Tuning a nanobody against a head-tail adaptor protein

The target is a head-tail adaptor protein from Thermaceae, or possibly one domain of it. The binding site lies mostly on beta strands and mixes charged side chains with hydrophobic ones.

Target sequence: MNNVLARIYTTKQRLDAGFRVDEIGALLLEQPAQLVSPTRPWERAAALEGIFSATLYVQSAEDLTPSDIAVTEDLASGQSRQWRILRHANSGPEWRLELASREVRRGP

Starting nanobody: QVQLQESGGGLVQAGGSLRLSCAASGTDIFFYSMGWYRQAPGKERELVAGINFKDNTDYADSVKSRFTISRDNAKNTVYLQMNSLKPEDTAVYYCAATGIAPGSPTYWGQGTQVTVSS

Backbone model:
Amino acid sequence: MNNVLARIYTTKQRLDAGFRVDEIGALLLEQPAQLVSPTRPWERAAALEGIFSATLYVQSAEDLTPSDIAVTEDLASGQSRQWRILRHANSGPEWRLELASREVRRGP
Amino acid sequence: QVQLQESGGGLVQAGGSLRLSCAASGTDIFFYSMGWYRQAPGKERELVAGINFKDNTDYADSVKSRFTISRDNAKNTVYLQMNSLKPEDTAVYYCAATGIAPGSPTYWGQGTQVTVSS
């Protein structure tokens, strides 16, 4: 069951005074998708410390291995989250993207 | 508000080692390109080492093989390990962070002094 609107992006590098700086690149895909939250105890414990992981299932005939960033908007709540895409796997047009994110840290 | 706090500077003899730390708050460095710069008196600020959000690293030629940049995303902290220090490494060292959004500003720490005596 699709529960998010997913946007899948590449990143690109530029040199700024000899320093490689990353920025968001092309939007590869925008579609409703299924985001599956982890159920393992150590992943739930990590979430209490603001460390999030998830699996995103999308359909694409295009190669998604260049993708680096996913943005998910929860269809029920409207809440958005930015993710790094750590792993890609596909079987036919279905892609399984392993995602990680972090909560924004508040100052003391 | 993004804040960067450097620590670990000090006085060290030539040939010695120091490890600098840069603790970030107000953002998660997981999505940031991070770097160390230095400025000696009367000189321009120069890049020392950088690490992008995918962990690709860059080094100034003058520090290559002696310095190592790393990050610990769980601690929201970037490190600079400085080995085989030389008097010419004496400078104020600054941590810098740039986000992935186009046009993101670079955030700077207040700096930490490193002094290498002969």

Residues are numbered sequentially along each chain, not by an antibody scheme. All structures and binding outcomes here are computed rather than measured. Each variant is built on and compared with the template, the best design so far, which is initially the starting nanobody.

The first variant is Ser33Thr/Lys54Asn, and the predicted verdict is destabilizing for binding. In CDR1, Thr33 keeps a hydrogen bond to the backbone of target Asp22, but loses the one to its side chain and shifts from target Phe19 to Val21. In CDR2, neutral Asn54 gives up the lysine's salt bridge with target Asp68. Either mutation could be responsible.

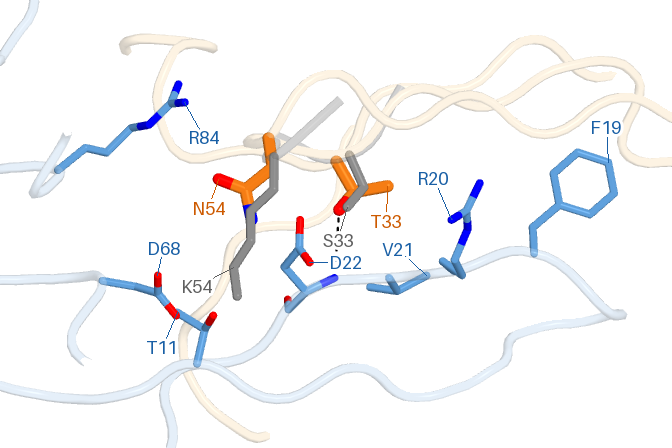
Ser33Thr/Lys54Asn near target Phe19, Val21, Asp22 and Asp68, with old side chains gray, new ones orange and target residues blue. The close-ups each come from a single predicted structure, whose polar contacts are dashed; the discussion ignores those that don't recur across predictions.

Phe31Leu/Asp58Leu is likely a setback. In CDR1, Phe31 lies against target Ile69, Gln82, Trp83 and Arg84, whereas the smaller leucine reaches only Ile69 and Gln82. In CDR2, Leu58 cannot replace the aspartate's salt bridge and hydrogen bond with target Arg20. Both losses may matter.

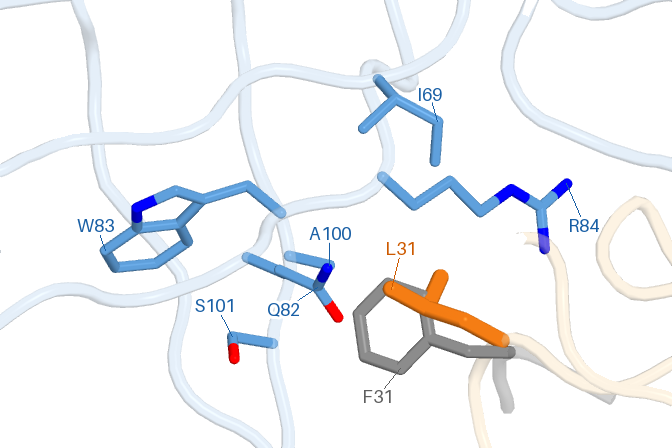
Phe31Leu beside target Ile69, Gln82, Trp83 and Arg84.

With Thr27Lys/Gly99Ser, predicted binding rises. The mutated residues hardly explain it: Lys27 in CDR1 has no lasting target contact, and Ser99 in CDR3 only grazes target Asp22, as glycine did. Further along CDR3, however, Pro102 now meets target Ile24, and the backbones of Gly103 and Ser104 hydrogen-bond to target Glu23 and Arg14. The loop may be better seated, though neither mutation can take sole credit. This variant becomes the template.

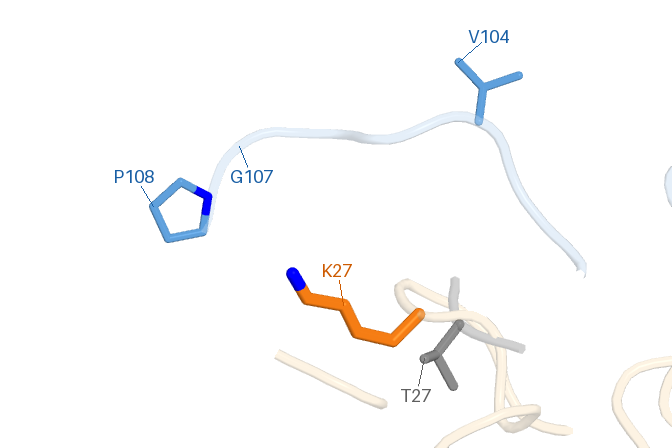
Thr27Lys near target Val104, Gly107 and Pro108.

Given Asp28Lys, the binder is expected to bind much less readily. Asp28 in CDR1 forms a salt bridge with target Arg102. Lysine instead hydrogen-bonds to the target backbone and lies along Arg102, Glu103 and Val104. Despite these contacts, a long, positive side chain beside an arginine is probably unfavorable.

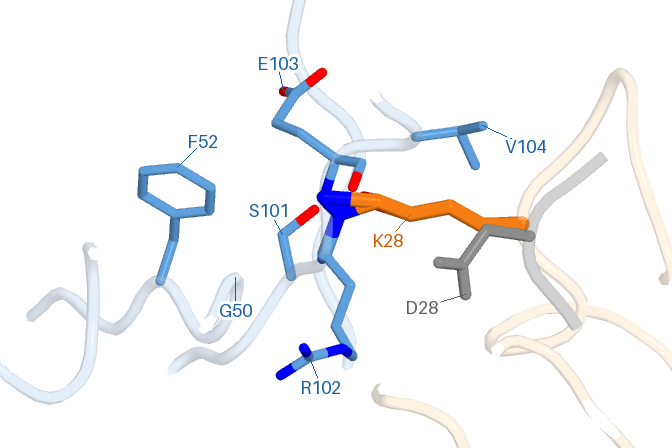
Asp28Lys beside target Arg102, Glu103 and Val104.

Phe30Leu/Asn52Tyr yields a far looser binder in the model. Phe30 in CDR1 spans target Arg84, Ala100, Ser101 and Arg102, but leucine touches neither arginine. In CDR2, the bulky Tyr52 abandons the asparagine's hydrogen bond with target Asp22 and bonds to target Arg20 instead.

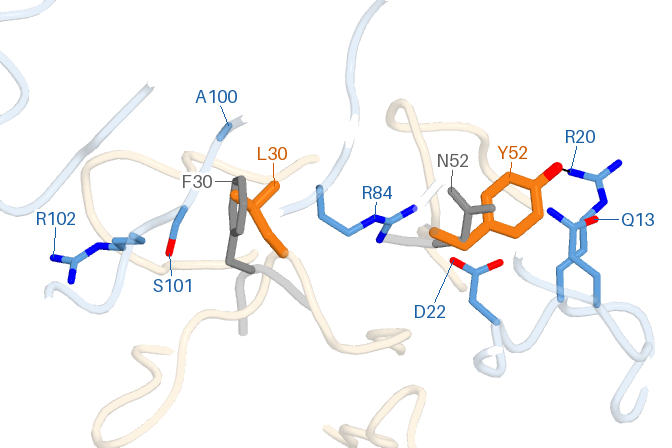
Phe30Leu/Asn52Tyr among target Arg20, Asp22, Arg84 and Arg102.

For Ile100Arg, the computed verdict is strongly destabilizing. Ile100 in CDR3 nestles against target Asp22, Glu23, Ile24 and Ile69, and shares a backbone hydrogen bond with Ile24. The arginine variant has no reliable placement on the target, so its contacts cannot be read. A long, charged side chain presumably fits this partly hydrophobic spot poorly, even with acids nearby.

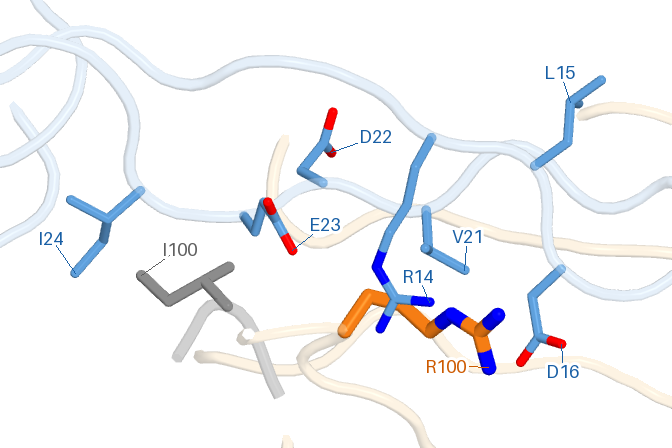
Ile100Arg laid onto the template's pose, near target Asp22, Glu23 and Ile24.

Phe30Leu alone is likely a major setback. Leucine retains target Arg84, Ala100 and Ser101 but loses Arg102, and binder Asp28 loses its salt bridge to that same arginine. A flat aromatic ring probably suits this arginine-flanked surface better than a branched chain. A large predicted drop therefore does not require Asn52Tyr.

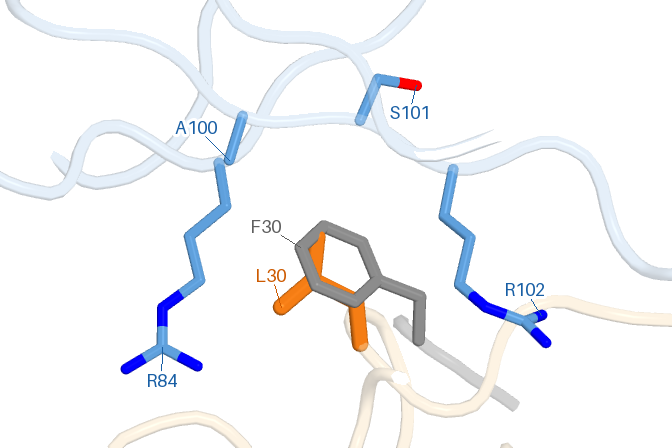
Phe30Leu beside target Arg84, Ala100, Ser101 and Arg102.

On trying Asp28Ala, binding rises, according to the model. The salt bridge disappears, yet alanine rests against target Arg102 and Glu103, and binder Phe31 gains contact with target Ser101. Together with the lysine result, this suggests that a small, neutral residue fits best beside these opposite charges. An exposed salt bridge may barely repay the cost of shedding water. Ala28 joins the template.

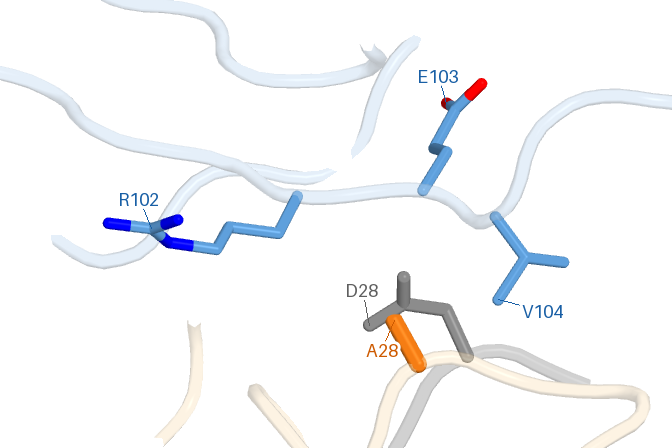
Asp28Ala beside target Arg102, Glu103 and Val104.

Carrying Gly35Pro, the binder is predicted to bind far less readily. Gly35, at the end of CDR1, only brushes target Phe19, and proline makes no stable contact. Elsewhere, binder Thr98 leaves target Val21 and binder Ser104 loses its bond to target Arg14. Proline's rigid backbone may distort the strand supporting the binding loops.

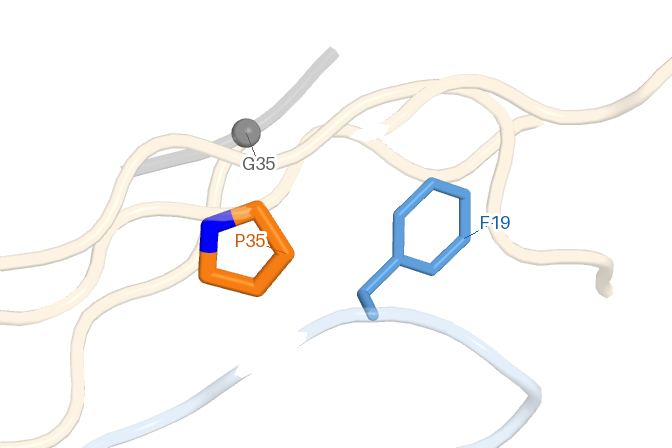
Gly35Pro near target Phe19.

Phe30Trp/Phe53Ile gives a much looser modelled complex. Trp30 keeps the phenylalanine's partners and adds target Leu86. In CDR2, Ile53 stays on target Asp22 and Arg84 but no longer reaches Thr11 or Ile69, while binder Asn52 loses its hydrogen bond to Asp22. Losing the ring at position 53 is a plausible cause, although crowding by tryptophan cannot be excluded.

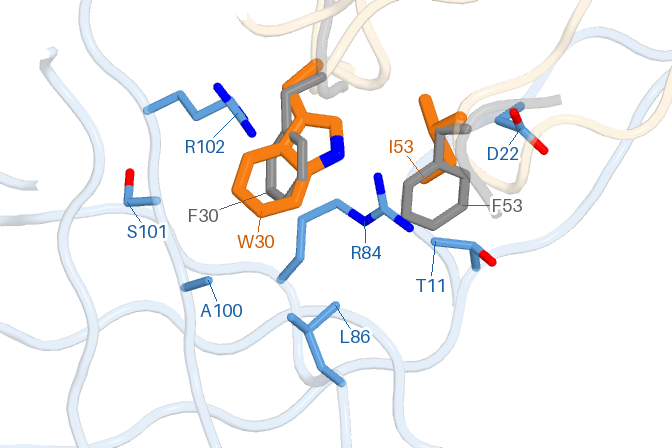
Phe30Trp/Phe53Ile among target Thr11, Asp22, Arg84, Leu86 and Arg102.

The prediction for Ile100Val/Ala101Gly is strongly destabilizing. The shorter valine loses target Ile24 and Ile69, along with the backbone bond to Ile24. Position 101 makes only glancing contact before and after. The whole binder shifts, pulling Ala28 off target Arg102 and Glu103. Poorer filling, a more flexible CDR3, or both could be responsible.

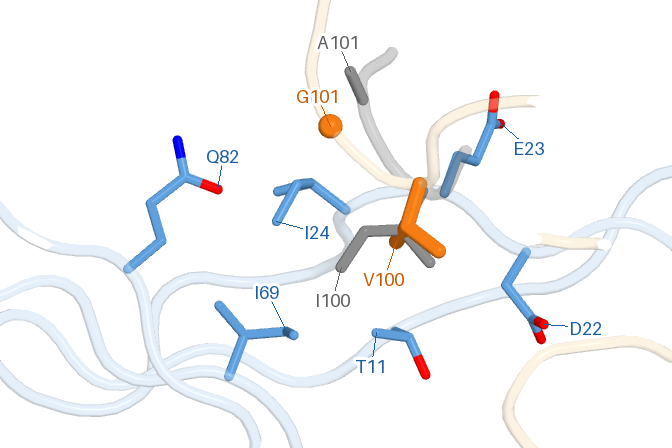
Ile100Val/Ala101Gly near target Asp22, Glu23, Ile24 and Ile69.

Asp58Tyr/Ile100Pro is probably a step back. Tyr58 exchanges the salt bridge with target Arg20 for packing against target Phe19. Pro100 preserves contact with target Glu23 and Ile24, including the backbone bond, but lets go of Asp22 and Ile69.

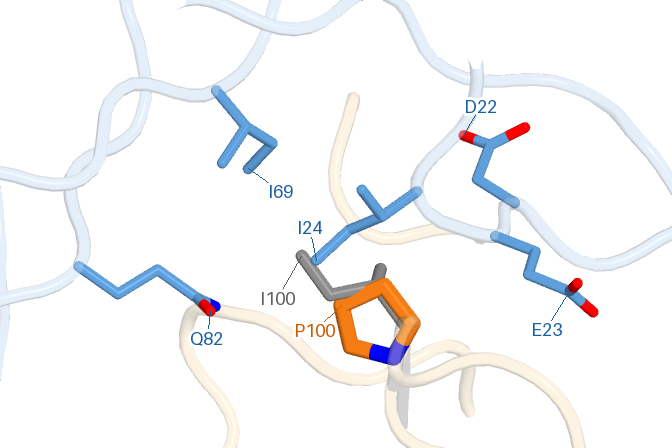
Ile100Pro beside target Asp22, Glu23, Ile24 and Ile69.

With Ser33Leu, predicted binding drops sharply. The template's serine fits against target Phe19 and Val21 while hydrogen-bonding to the backbone of Asp22. With leucine, no dependable arrangement of the complex emerges. The space probably cannot take a larger side chain that also lacks the hydroxyl.

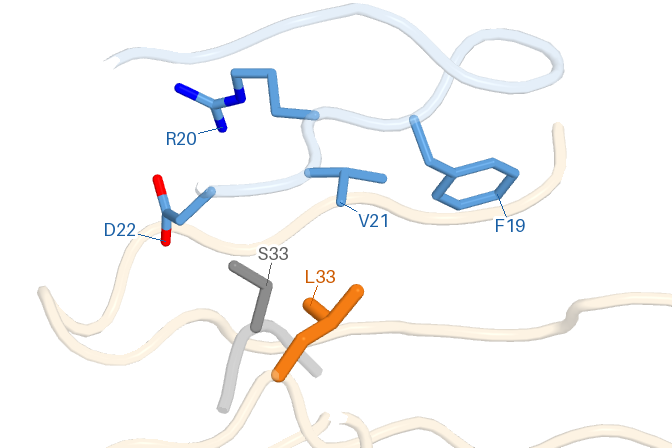
Ser33Leu near target Phe19, Val21 and Asp22.

Bearing Ile100Ser, the binder is expected to engage the target much less readily. Serine keeps the backbone bond to target Ile24 but packs only against Glu23, and binder Phe31 also loses target Ile69. The backbone bond apparently cannot make up for the missing hydrophobic bulk.

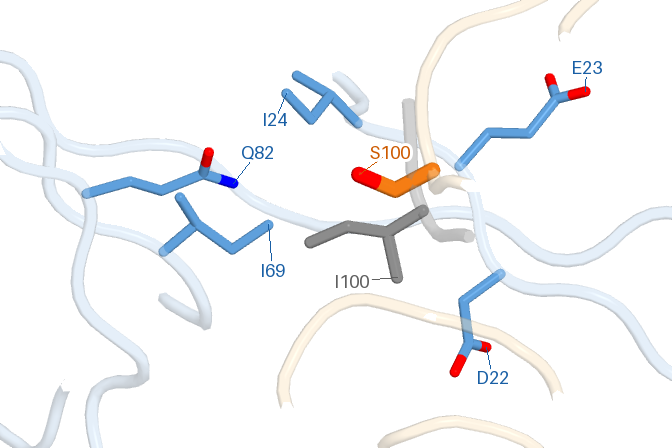
Ile100Ser beside target Asp22, Glu23, Ile24 and Ile69.

Phe31Trp/Pro102Val produces a looser binder by prediction. Trp31 gains a hydrogen bond to the backbone of target Arg102 but loses target Ile69. In CDR3, Val102 only skims target Ile24, where proline sat firmly. Both mutations give up hydrophobic contact, and their effects cannot be separated.

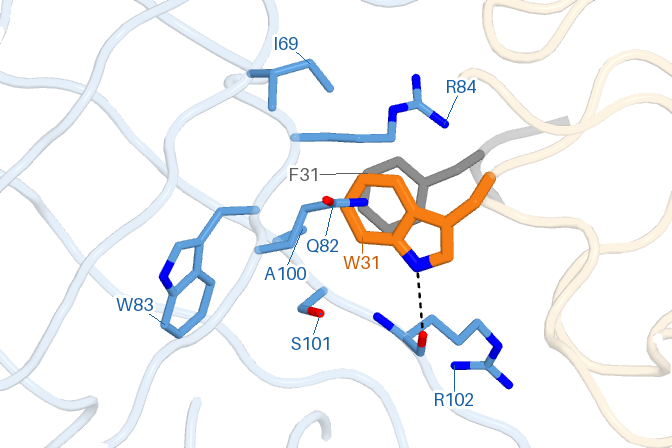
Phe31Trp near target Ile69, Gln82, Trp83, Arg84 and Arg102.

Ile100Pro by itself is computed to be strongly destabilizing. Proline keeps the backbone bond to target Ile24 but packs only against Glu23, and binder Ser104 and Thr106 lose their bonds to target Arg14 and Asp16. The decline was milder when Asp58Tyr was also present, so tyrosine against target Phe19 may have offset some of the damage.

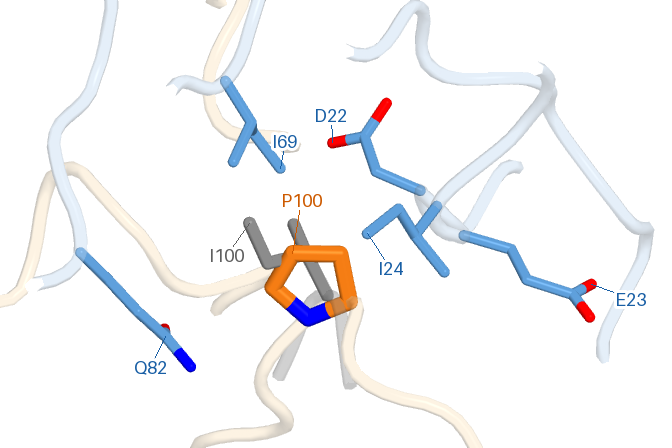
Ile100Pro near target Asp22, Glu23, Ile24 and Ile69.

Lys54Asn alone is likely a setback. Lysine lies against target Asp68 and Arg84 and forms a salt bridge with Asp68, while asparagine offers only a hydrogen bond to Arg84. This charge pair appears worth keeping, and its loss may also explain the result for Ser33Thr/Lys54Asn.

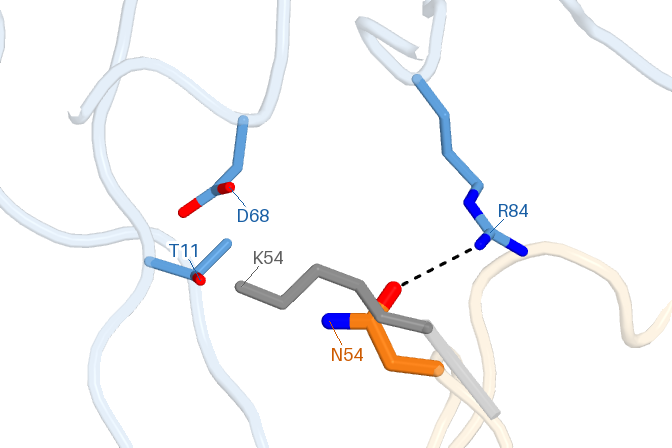
Lys54Asn beside target Asp68 and Arg84.

On trying Ile100Asn, modelled binding falls steeply. Asparagine keeps the backbone bond to target Ile24 and adds a hydrogen bond to target Gln82, but no longer packs against Asp22, Ile24 or Ile69. Although close to isoleucine in size, a polar amide seems a poor substitute for a hydrocarbon here.

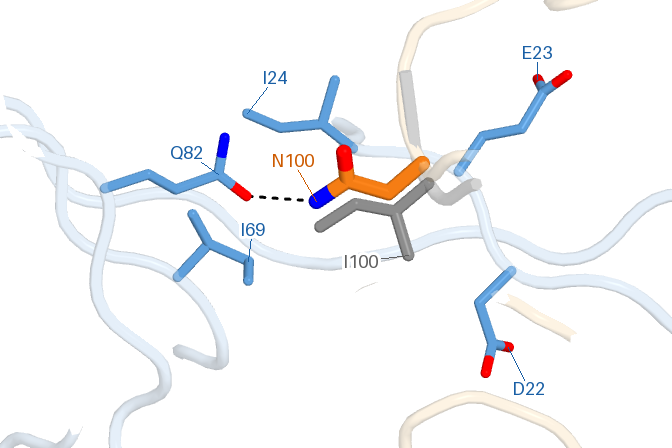
Ile100Asn near target Glu23, Ile24, Ile69 and Gln82.

The best design overall carries Thr27Lys/Asp28Ala/Gly99Ser. It is predicted to bind far better than the starting nanobody, and its interface is modelled with confidence.

Final nanobody: QVQLQESGGGLVQAGGSLRLSCAASGKAIFFYSMGWYRQAPGKERELVAGINFKDNTDYADSVKSRFTISRDNAKNTVYLQMNSLKPEDTAVYYCAATSIAPGSPTYWGQGTQVTVSS

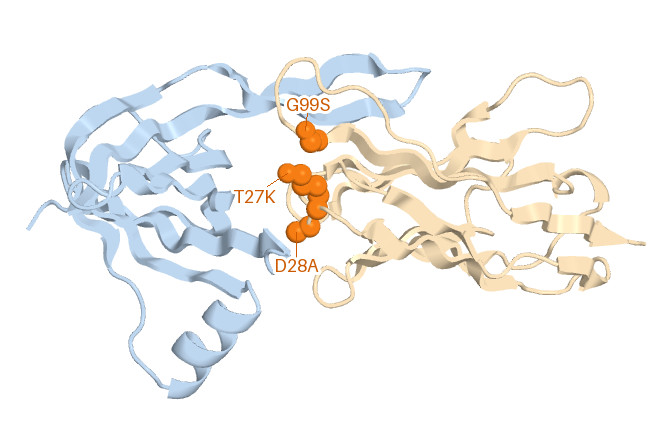
The final complex, with the target pale blue, the binder pale orange and the side chains that differ from the start as orange spheres.

Against this target, the predictions favor a core of well-fitted hydrophobic side chains. Binder position 100 prefers isoleucine, which reaches target Ile24 and Ile69, and every shorter, polar or charged replacement tried does worse. Position 30 favors an aromatic ring between target Arg84 and Arg102. Phenylalanines at 31 and 53, both touching target Ile69, also look worth keeping, though they were changed only alongside other residues.

Around that core, the predictions favor a small serine at binder position 33 against the target's Phe19 to Asp22 stretch, lysine at 54 opposite target Asp68, and a small, neutral residue at 28 beside target Arg102. Lys27 and Ser99 help as a pair, perhaps indirectly. The changes to avoid are lysine at 28, leucine at 30 or 33, proline at 35, and trading the hydrophobic packing at 100 for a hydrogen bond or a charge.